The target is an Activator of Hsp90 ATPase homologue 1/2-like C-terminal domain-containing protein from Streptomyces.

Target sequence: MTDSLPQQPVQGALGRAADGRWSLSLDRELDHPVEEVWAAITEAGQIPRWAPFVPDRDLDAPGPVELPESPGQEQAPRGEVRTVQPPRLLVFTWDEDELRFELTPTGGGTLLRFVHTFADRPQAPGYAAGWHLCLAALTGVLAGLDLPRAVGEEARAHGWEPLHAEYTGLFGEG

Starting antibody Fv, numbered sequentially along each chain: VH: EVQLVESGGGLVQPGGSLRLSCAASGYRKFLANLNWVRQAPGKGLEWMGWIQRYFLNIIYADSVKGRFTFSLDTSKSTAYLQMNSLRAEDTAVYYCARFNTEEDDHYWGQGTLVTVSS VL: DIQMTQSPSSLSASVGDRVTITCKASQNVGDELAWYQQKPGKAPKALIYSASNRESGVPYRFSGSGSGTDFTLTISSLQPEDFATYYCQQLYSPTFTFGQGTKVEIK

Here is the predicted structure of the unmutated complex.
Amino acid sequence: MTDSLPQQPVQGALGRAADGRWSLSLDRELDHPVEEVWAAITEAGQIPRWAPFVPDRDLDAPGPVELPESPGQEQAPRGEVRTVQPPRLLVFTWDEDELRFELTPTGGGTLLRFVHTFADRPQAPGYAAGWHLCLAALTGVLAGLDLPRAVGEEARAHGWEPLHAEYTGLFGEG
Amino acid sequence: EVQLVESGGGLVQPGGSLRLSCAASGYRKFLANLNWVRQAPGKGLEWMGWIQRYFLNIIYADSVKGRFTFSLDTSKSTAYLQMNSLRAEDTAVYYCARFNTEEDDHYWGQGTLVTVSS
Amino acid sequence: DIQMTQSPSSLSASVGDRVTITCKASQNVGDELAWYQQKPGKAPKALIYSASNRESGVPYRFSGSGSGTDFTLTISSLQPEDFATYYCQQLYSPTFTFGQGTKVEIK
Repeated sequence: MTDSLPQQPVQGALGRAADGRWSLSLDRELDHPVEEVWAAITEAGQIPRWAPFVPDRDLDAPGPVELPESPGQEQAPRGEVRTVQPPRLLVFTWDEDELRFELTPTGGGTLLRFVHTFADRPQAPGYAAGWHLCLAALTGVLAGLDLPRAVGEEARAHGWEPLHAEYTGLFGEG
Repeated sequence: EVQLVESGGGLVQPGGSLRLSCAASGYRKFLANLNWVRQAPGKGLEWMGWIQRYFLNIIYADSVKGRFTFSLDTSKSTAYLQMNSLRAEDTAVYYCARFNTEEDDHYWGQGTLVTVSS
Repeated sequence: DIQMTQSPSSLSASVGDRVTITCKASQNVGDELAWYQQKPGKAPKALIYSASNRESGVPYRFSGSGSGTDFTLTISSLQPEDFATYYCQQLYSPTFTFGQGTKVEIK
């Protein structure tokens, strides 16, 4: 199941944001230059290969964006690109939630820190499991692999349920 | 303006199956989870689980795991509860509900009655 | 799962009485605790969110307090329309368990 995606450790943190919401953070060490990672997380043609949405434009300028699950979806989450500081910082909203991507060069590679800010703590282990699989898919995209999207029904095939259990254990104290 | 409306309840024999629907209107929070709760006659509220649209994020209570399945129609604001291998102890009013942990944003449907009798 | 235990299971009180209902969680739930009122034949109604905040339209005689494992719902001056069953619910863990309920009967 997880054998079709690059293996990733179960590591993450759940904390409080300044506004009292919850923040989930996941880190990834990526063996690719920061400019390649930046393209993969901002280009509308690359994002659908790893993320749970298909942006209607590149995430390269502040302003509104539509974030449907698939092209042509009539009722879809909306977003707002808040911060674009190439190639280091991307912040945008996803419905009422906030997604933050911080990239730090590490020689020939990149350290990615991903932060999802949201209201409902009980969703945290599920979000962690989902983003764990999405970020594993991002690693595959960067490596030039043609992997299936690890979202929706595909997430179960890639081991979402065991990951959910592991993250539940990890976040148990809050 | 937010409304949750359950439907599909009725009389069914033990071992049978039934599918309930929860239609949401006026609800714009796509990332929010939708809960199923049941209440047997004269008994308390029993949380059955919830489903969220993304990441196949579904949690079942142990009492219903394996026999009941939650799903969503991704083109509509409608959730489904598929109940299989029904037993007399599944007789209850079934509610769908939205619970918010941090805000004044809690909603319940009116409930739909499922009666399982031989 | 986090178990929620309410006390008492039932009580009788007169109009104007102060009524106190307690809810104990089997582990720390912070302030992620809600209270509901349910009248016979009706869906539950939310009263309190985040342990102590009243929902819109809820009379001021209802108040919630507590954090961690011990929570209290207080009705400061019981009214005839407060005849109902009251439930607590934790929203801390992914399994949103309810207390068993407390039936309040007006004498």

All structures and outcomes here are computed predictions, with no affinity measurements behind them.

## Design 1: heavy-chain 57, light-chain 92

The first design combines heavy-chain N57->M in CDR-H2 with light-chain Y92->W in CDR-L3. N57 lies against target G126 and W160; Y92 rests on target R121 and hydrogen-bonds to the G172 backbone.

The modelled interface improves greatly, and both substitutions are kept. M57 adds target Y127 to its neighbours, while W92 retains R121 but loses the hydrogen bond. A flexible, nonpolar methionine plausibly suits this aromatic patch, although neither substitution is tested alone.

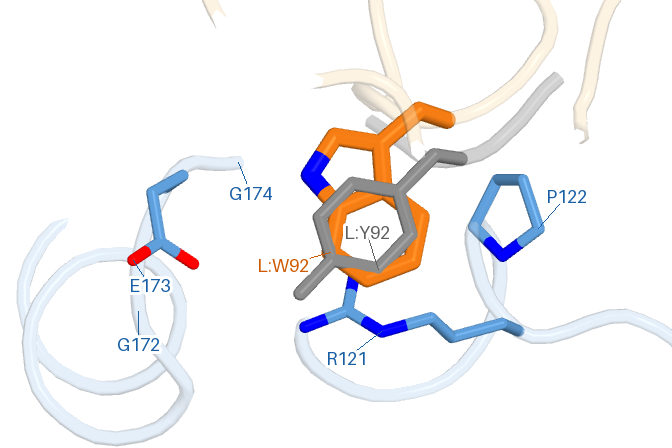
Light-chain Y92->W near target R121 and G172, with the old side chain gray, the new one orange and target residues blue. Throughout, dashed lines are the polar contacts of just the one model drawn; the text goes by what most predictions agree on, which may be fewer bonds.

## Design 2: heavy-chain 28, light-chain 91 and 93

Heavy-chain R28->S accompanies light-chain L91->I and S93->A. R28, in CDR-H1, pairs with target D95 and bonds to the A76 backbone, but lies against the like-charged R78. L91 grazes target P122, and S93 contacts G174.

This design is expected to be a weaker binder than the best design so far and is dropped. The antibody shifts, and all three new residues make only marginal contact. Losing the arginine's polar interactions may contribute.

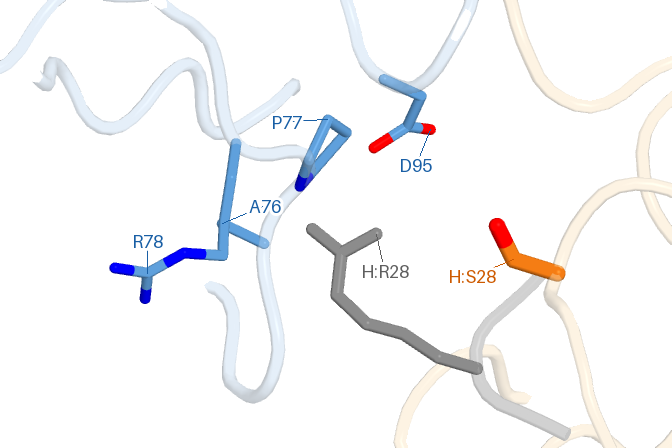
Heavy-chain R28->S beside target A76, R78 and D95.

## Design 3: heavy-chain 29, 30 and 52

The heavy chain receives K29->G and F30->G in CDR-H1 and Q52->N in CDR-H2. K29 touches target E96, F30 has no persistent partner, and Q52 hydrogen-bonds to target Q123.

The modelled interface improves, making this the best design so far. Neither glycine holds a contact, whereas N52 bonds to both Q123 and Y127. The shorter amide may fit better, or the glycines may relax their loop.

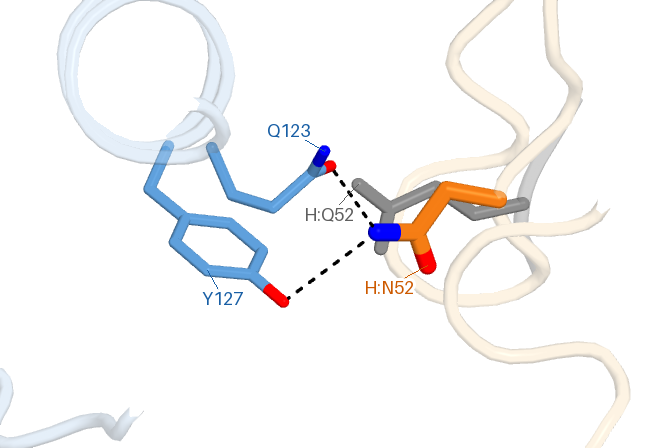
Heavy-chain Q52->N with target Q123 and Y127.

## Design 4: heavy-chain 33 and 54

Heavy-chain N33->E and Y54->K introduce opposite charges. N33 sits against target Q123, while Y54 contacts target P77 and W94 and hydrogen-bonds to D95.

A weaker binder is expected, and the pair is set aside. In a shifted pose, K54 lies along target W94 and Y127 and forms salt bridges with E96 and D97, but E33 scarcely reaches Q123. Since the lysine finds complementary partners, the glutamate is the likelier liability.

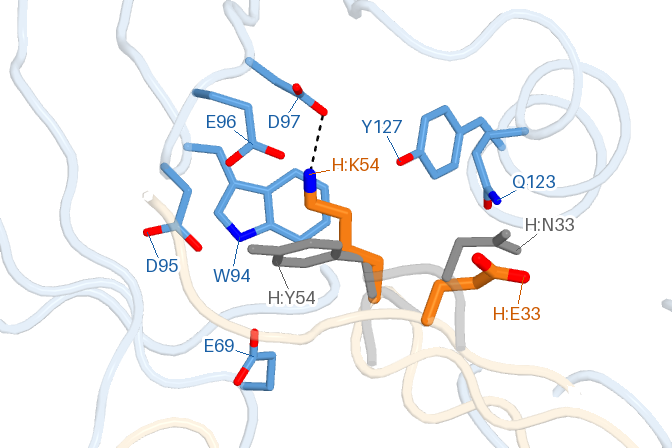
Heavy-chain Y54->K and N33->E near target W94, E96, D97 and Q123.

## Design 5: heavy-chain 28 and 52, light-chain 92

Heavy-chain R28->P and N52->D join light-chain W92->R. R28 bonds to the target A76 backbone, N52 to target Q123 and Y127, and W92 leans on target R121, with a backbone hydrogen bond.

The modelled interface deteriorates sharply, so none is retained. The antibody moves, P28 and D52 lose their predecessors' hydrogen bonds, and R92 brings positive charge close to R121. Both that repulsion and the loss of the amide donor at 52 could matter.

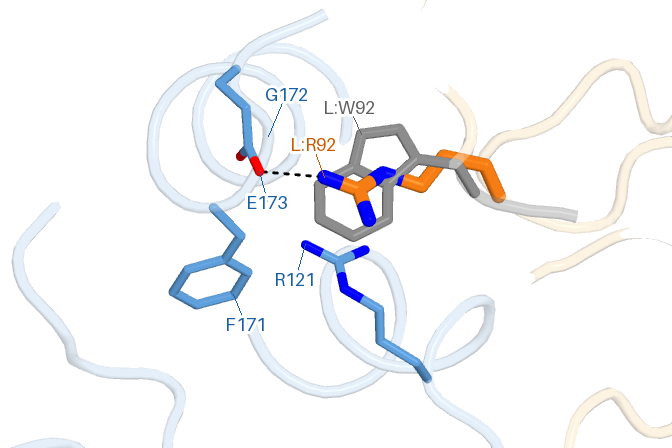
Light-chain W92->R near target R121 and E173.

## Design 6: heavy-chain 33 and 52

Heavy-chain N33->D and N52->S alter two asparagines that meet target Q123, the second also bonding to Y127.

The result is expected to bind more weakly and is discarded. The pose changes, leaving both replacements only brushing Q123. Aspartate cannot donate a side-chain hydrogen bond and serine has less reach, which suggests that neutral amides suit this polar spot.

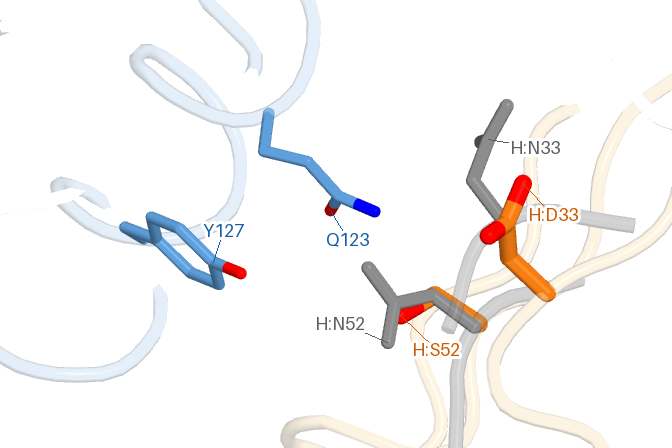
Heavy-chain N33->D and N52->S beside target Q123 and Y127.

## Design 7: heavy-chain 28 and 55

Heavy-chain R28->S is paired with F55->Y. R28 bonds to the target A76 backbone. F55, in CDR-H2, occupies a pocket lined by target P52, W94, Y127, G130, W131 and C134, with a backbone bond to G152.

The design is expected to be a much weaker binder and is not pursued. S28 loses contact. In the rearranged complex, Y55 keeps the backbone bond but lies outside the pocket, against target E69, V151 and G152. The largely nonpolar cavity probably accommodates a hydroxyl poorly.

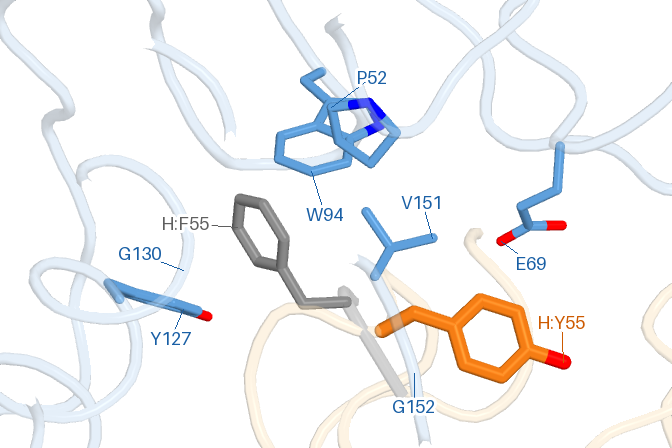
Heavy-chain F55->Y with target W94, Y127, V151 and G152.

## Design 8: heavy-chain 33, 56 and 59

The heavy-chain substitutions are N33->V, L56->V and I59->D. N33 contacts target Q123, L56 covers target G152 and bonds through its backbone to R156, and I59 rests on target W160 and H164.

Here the modelled interface deteriorates, and the best design so far stands. The valines preserve contact with Q123 and G152, but the R156 bond disappears, and D59 leaves W160 and only skims H164. A carboxylate is probably a poor cover for these rings.

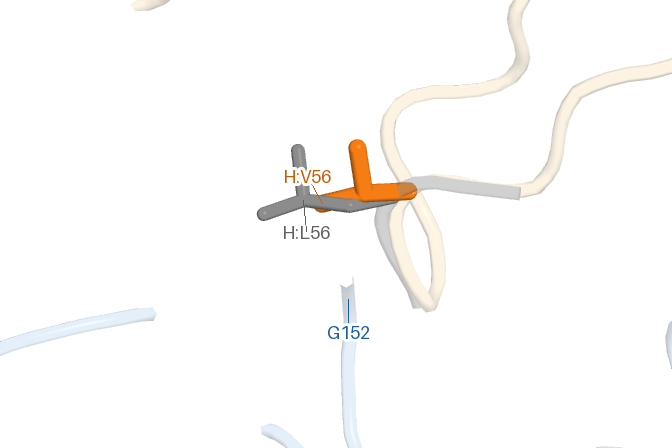
Heavy-chain L56->V beside target G152.

## Design 9: heavy-chain 32 and 55

Heavy-chain A32->V enlarges a residue at the edge of target Q123, and F55->I replaces the ring in the pocket around target W94 and W131.

A far weaker binder is expected, and both are rejected. No reliable binding arrangement emerges, so contacts cannot explain the result. Branched isoleucine may fit poorly in a space that suits a flat ring.

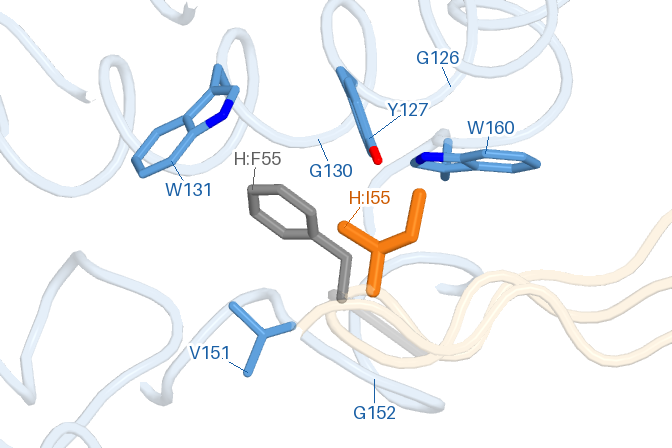
Heavy-chain F55->I with target Y127, G130 and W131.

## Design 10: heavy-chain 32 and 55, polar residues

The same heavy-chain positions receive A32->D and F55->S, replacing the alanine near target Q123 and the pocket-filling phenylalanine.

The modelled interface deteriorates, and neither is kept. The antibody settles differently, with D32 grazing target Y127 and S55 bonding to Q123 beside G126 and Y127. These polar contacts apparently do not compensate for vacating the pocket.

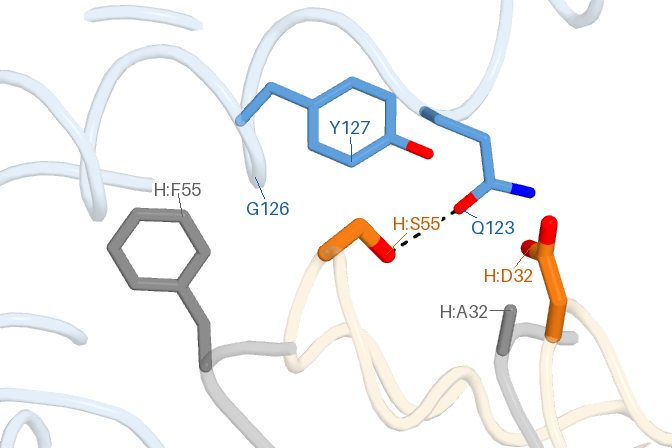
Heavy-chain F55->S and A32->D near target Q123, G126 and Y127, with the old binder laid onto the new pose.

## Design 11: heavy-chain 54, 55 and 59

Heavy-chain Y54->W, F55->L and I59->V all retain hydrophobic character. Y54 touches target P77, W94 and D95, F55 fills the pocket, and I59 covers target W160 and H164.

Expected binding is much weaker, so the set is abandoned. W54 loses the D95 hydrogen bond, L55 reaches only target P52, G130 and W131, and V59 withdraws from its partners. Shape and reach seem to matter alongside hydrophobicity.

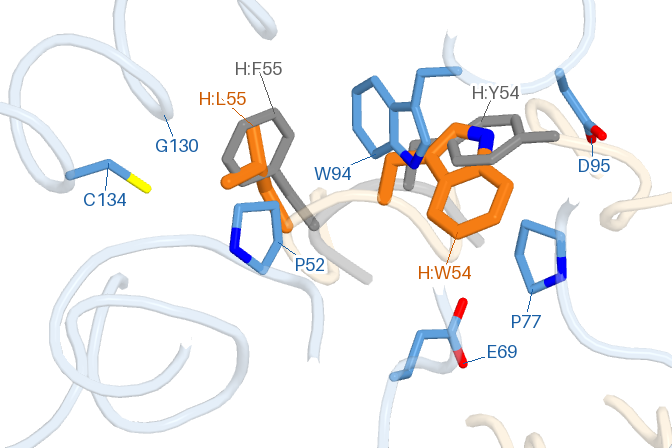
Heavy-chain F55->L and Y54->W near target P52, P77, W94 and G130.

## Design 12: heavy-chain 55 and 101

Heavy-chain F55->R puts a charge at the pocket position, while T101->I changes a CDR-H3 residue lying against target P122.

This design is expected to be a substantially weaker binder and is discarded. Its placement on the target is too uncertain to assign contacts. Burying arginine among nonpolar residues would be costly, though the isoleucine may also contribute.

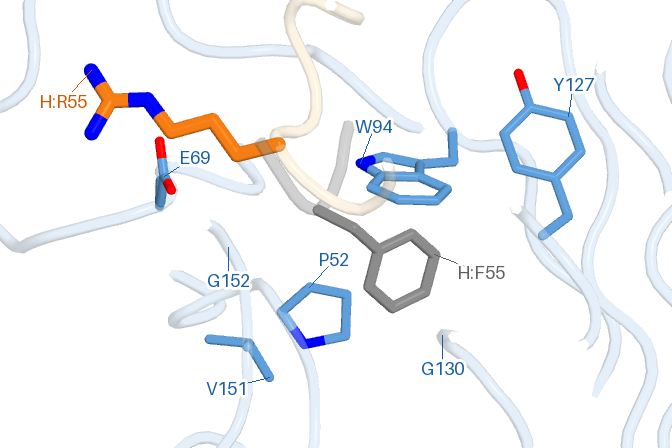
Heavy-chain F55->R with target P52, W94 and Y127.

## Design 13: heavy-chain 57, light-chain 94

Heavy-chain M57->Y and light-chain P94->L both add bulk. M57 contacts target G126, Y127 and W160; P94 sits against target H164 and T168.

The modelled interface deteriorates markedly, and the earlier residues remain. Y57 turns toward target G130, V151 and A155, retaining W160 and bonding to the A150 backbone, while L94 makes only glancing contacts. Heavy-chain R98 also loses its salt bridge to target D120. The larger residues may disturb the surrounding fit.

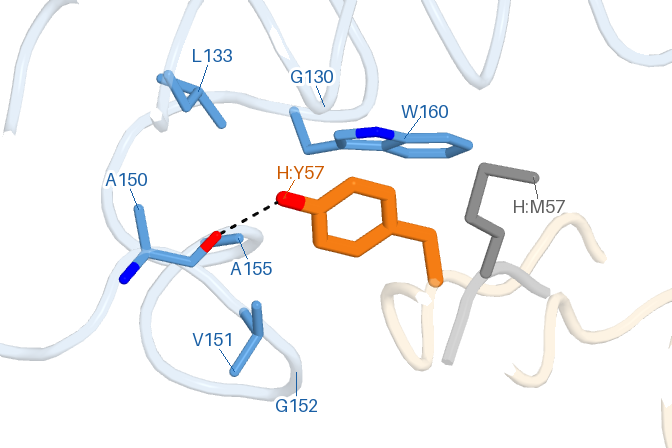
Heavy-chain M57->Y among target G130, A150, V151 and W160.

## Design 14: heavy-chain 58 and 102

Heavy-chain I58->D and E102->V alter peripheral residues. I58 lightly touches target R156 and W160, and E102 lies just within reach of target R16 and W22.

The design is expected to be a far weaker binder and is not adopted. Yet D58 forms a salt bridge with R156, and V102 contacts target A119. Heavy-chain Y54 loses contact with target P77 and D95, but the contacts do not readily explain so large a decline.

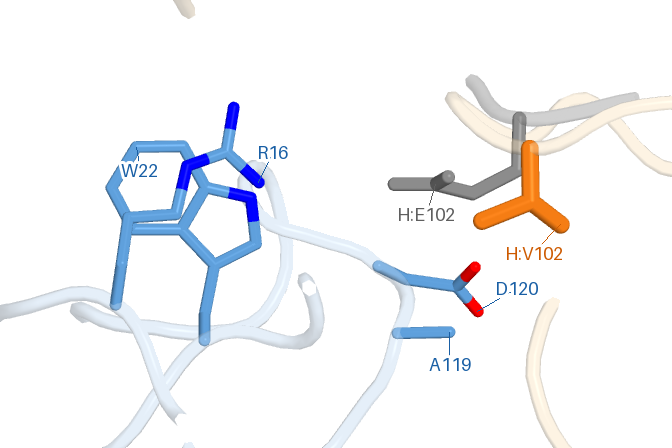
Heavy-chain E102->V near target R16, W22 and A119.

## Design 15: heavy-chain 54, light-chain 96

Heavy-chain Y54->K is combined with light-chain F96->L. Y54 contacts target P77 and W94 and bonds to D95; F96 rests on target P122.

A stronger binder is expected, and this becomes the best design so far. K54 runs along target W94 and Y127 and pairs with D97, heavy-chain R53 gains a salt bridge to target D95, and L96 maintains the P122 contact. Lysine plausibly suits an aromatic surface bordered by acids. The contrast with design 4 casts further suspicion on N33->E, although the leucine's contribution remains unresolved.

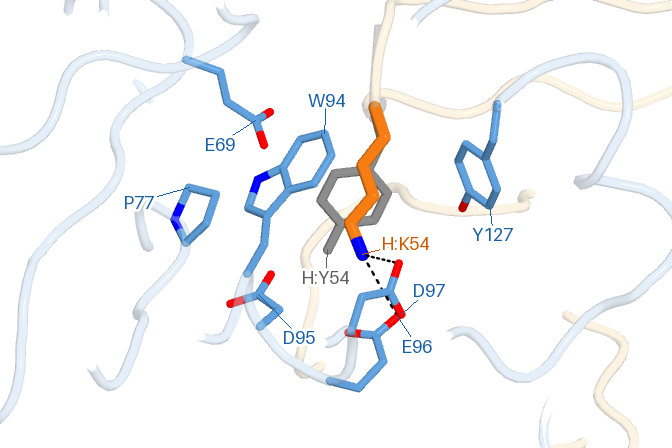
Heavy-chain Y54->K with target W94, D95, D97 and Y127.

## Design 16: heavy-chain 28 and 102

Heavy-chain R28->W replaces a positive charge near target R78, and E102->L replaces an acid that grazes target R21 and A119.

The modelled interface is essentially unchanged in quality, so neither is carried forward. W28 settles on target P77, L102 has no lasting contact, and heavy-chain R53 loses its bridge to target D95. Gains and losses may cancel.

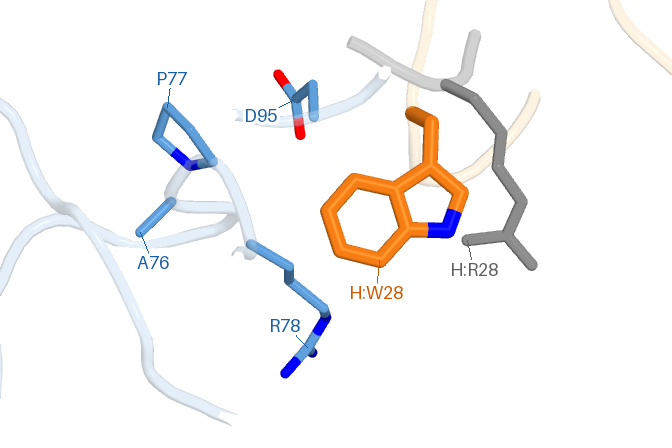
Heavy-chain R28->W near target P77, R78 and D95.

## Design 17: heavy-chain 56, light-chain 94

Heavy-chain L56->G and light-chain P94->A trim two side chains. L56 meets target G152 and R156, while P94 contacts target P125, H164 and T168.

Expected binding stays about the same, and the best design so far is retained. G56 barely reaches G152, and A94 trades the proline's packing for a backbone bond to target E173. Neither original side chain appears indispensable.

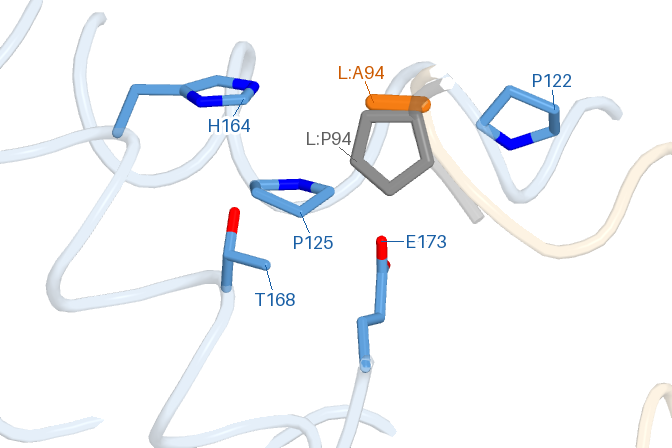
Light-chain P94->A near target P125, H164, T168 and E173.

## What the predictions favor

Design 15 is the best overall, with a confidently modelled interface and much stronger expected binding than the starting antibody. It carries heavy-chain K29->G, F30->G, Q52->N, Y54->K and N57->M, with light-chain Y92->W and F96->L.

Final sequence: VH: EVQLVESGGGLVQPGGSLRLSCAASGYRGGLANLNWVRQAPGKGLEWMGWINRKFLMIIYADSVKGRFTFSLDTSKSTAYLQMNSLRAEDTAVYYCARFNTEEDDHYWGQGTLVTVSS VL: DIQMTQSPSSLSASVGDRVTITCKASQNVGDELAWYQQKPGKAPKALIYSASNRESGVPYRFSGSGSGTDFTLTISSLQPEDFATYYCQQLWSPTLTFGQGTKVEIK

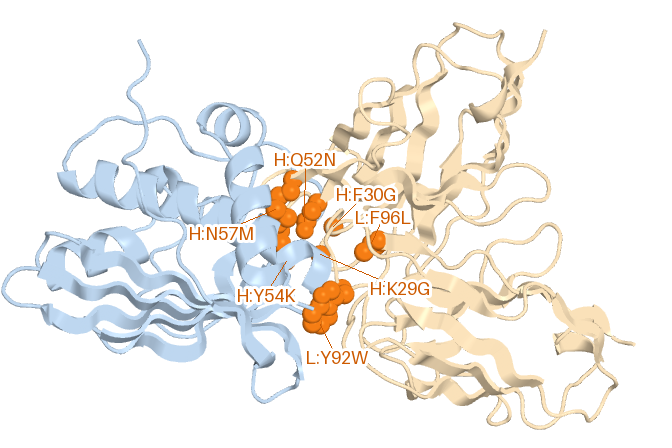
The final complex, with the target pale blue, the binder pale orange and side chains that differ from the start as orange spheres.

The predictions most consistently favor phenylalanine at heavy-chain 55, in the pocket around target W94, Y127 and W131. Every design replacing it fares worse, although each also carries other substitutions. Around this anchor they favor neutral amides at heavy-chain 33 and 52 facing target Q123, positive residues at 53 and 54 facing target E69, D95 and D97, and methionine at 57 and isoleucine at 59 against target W160. In the light chain, the favored design has tryptophan at 92 against target R121 and W22, a nonpolar residue at 96 on target P122, and acids at 31 and 32 pairing with target R16.

Heavy-chain 29 and 30 can do without side chains, and heavy-chain 56 and light-chain 94 tolerate trimming. The predictions argue against acids at heavy-chain 33, 52 or 59, positive charge beside target R121, and extra bulk at heavy-chain 57 together with light-chain 94. Above all, they disfavor trading the pocket-filling ring for a polar, charged or aliphatic side chain.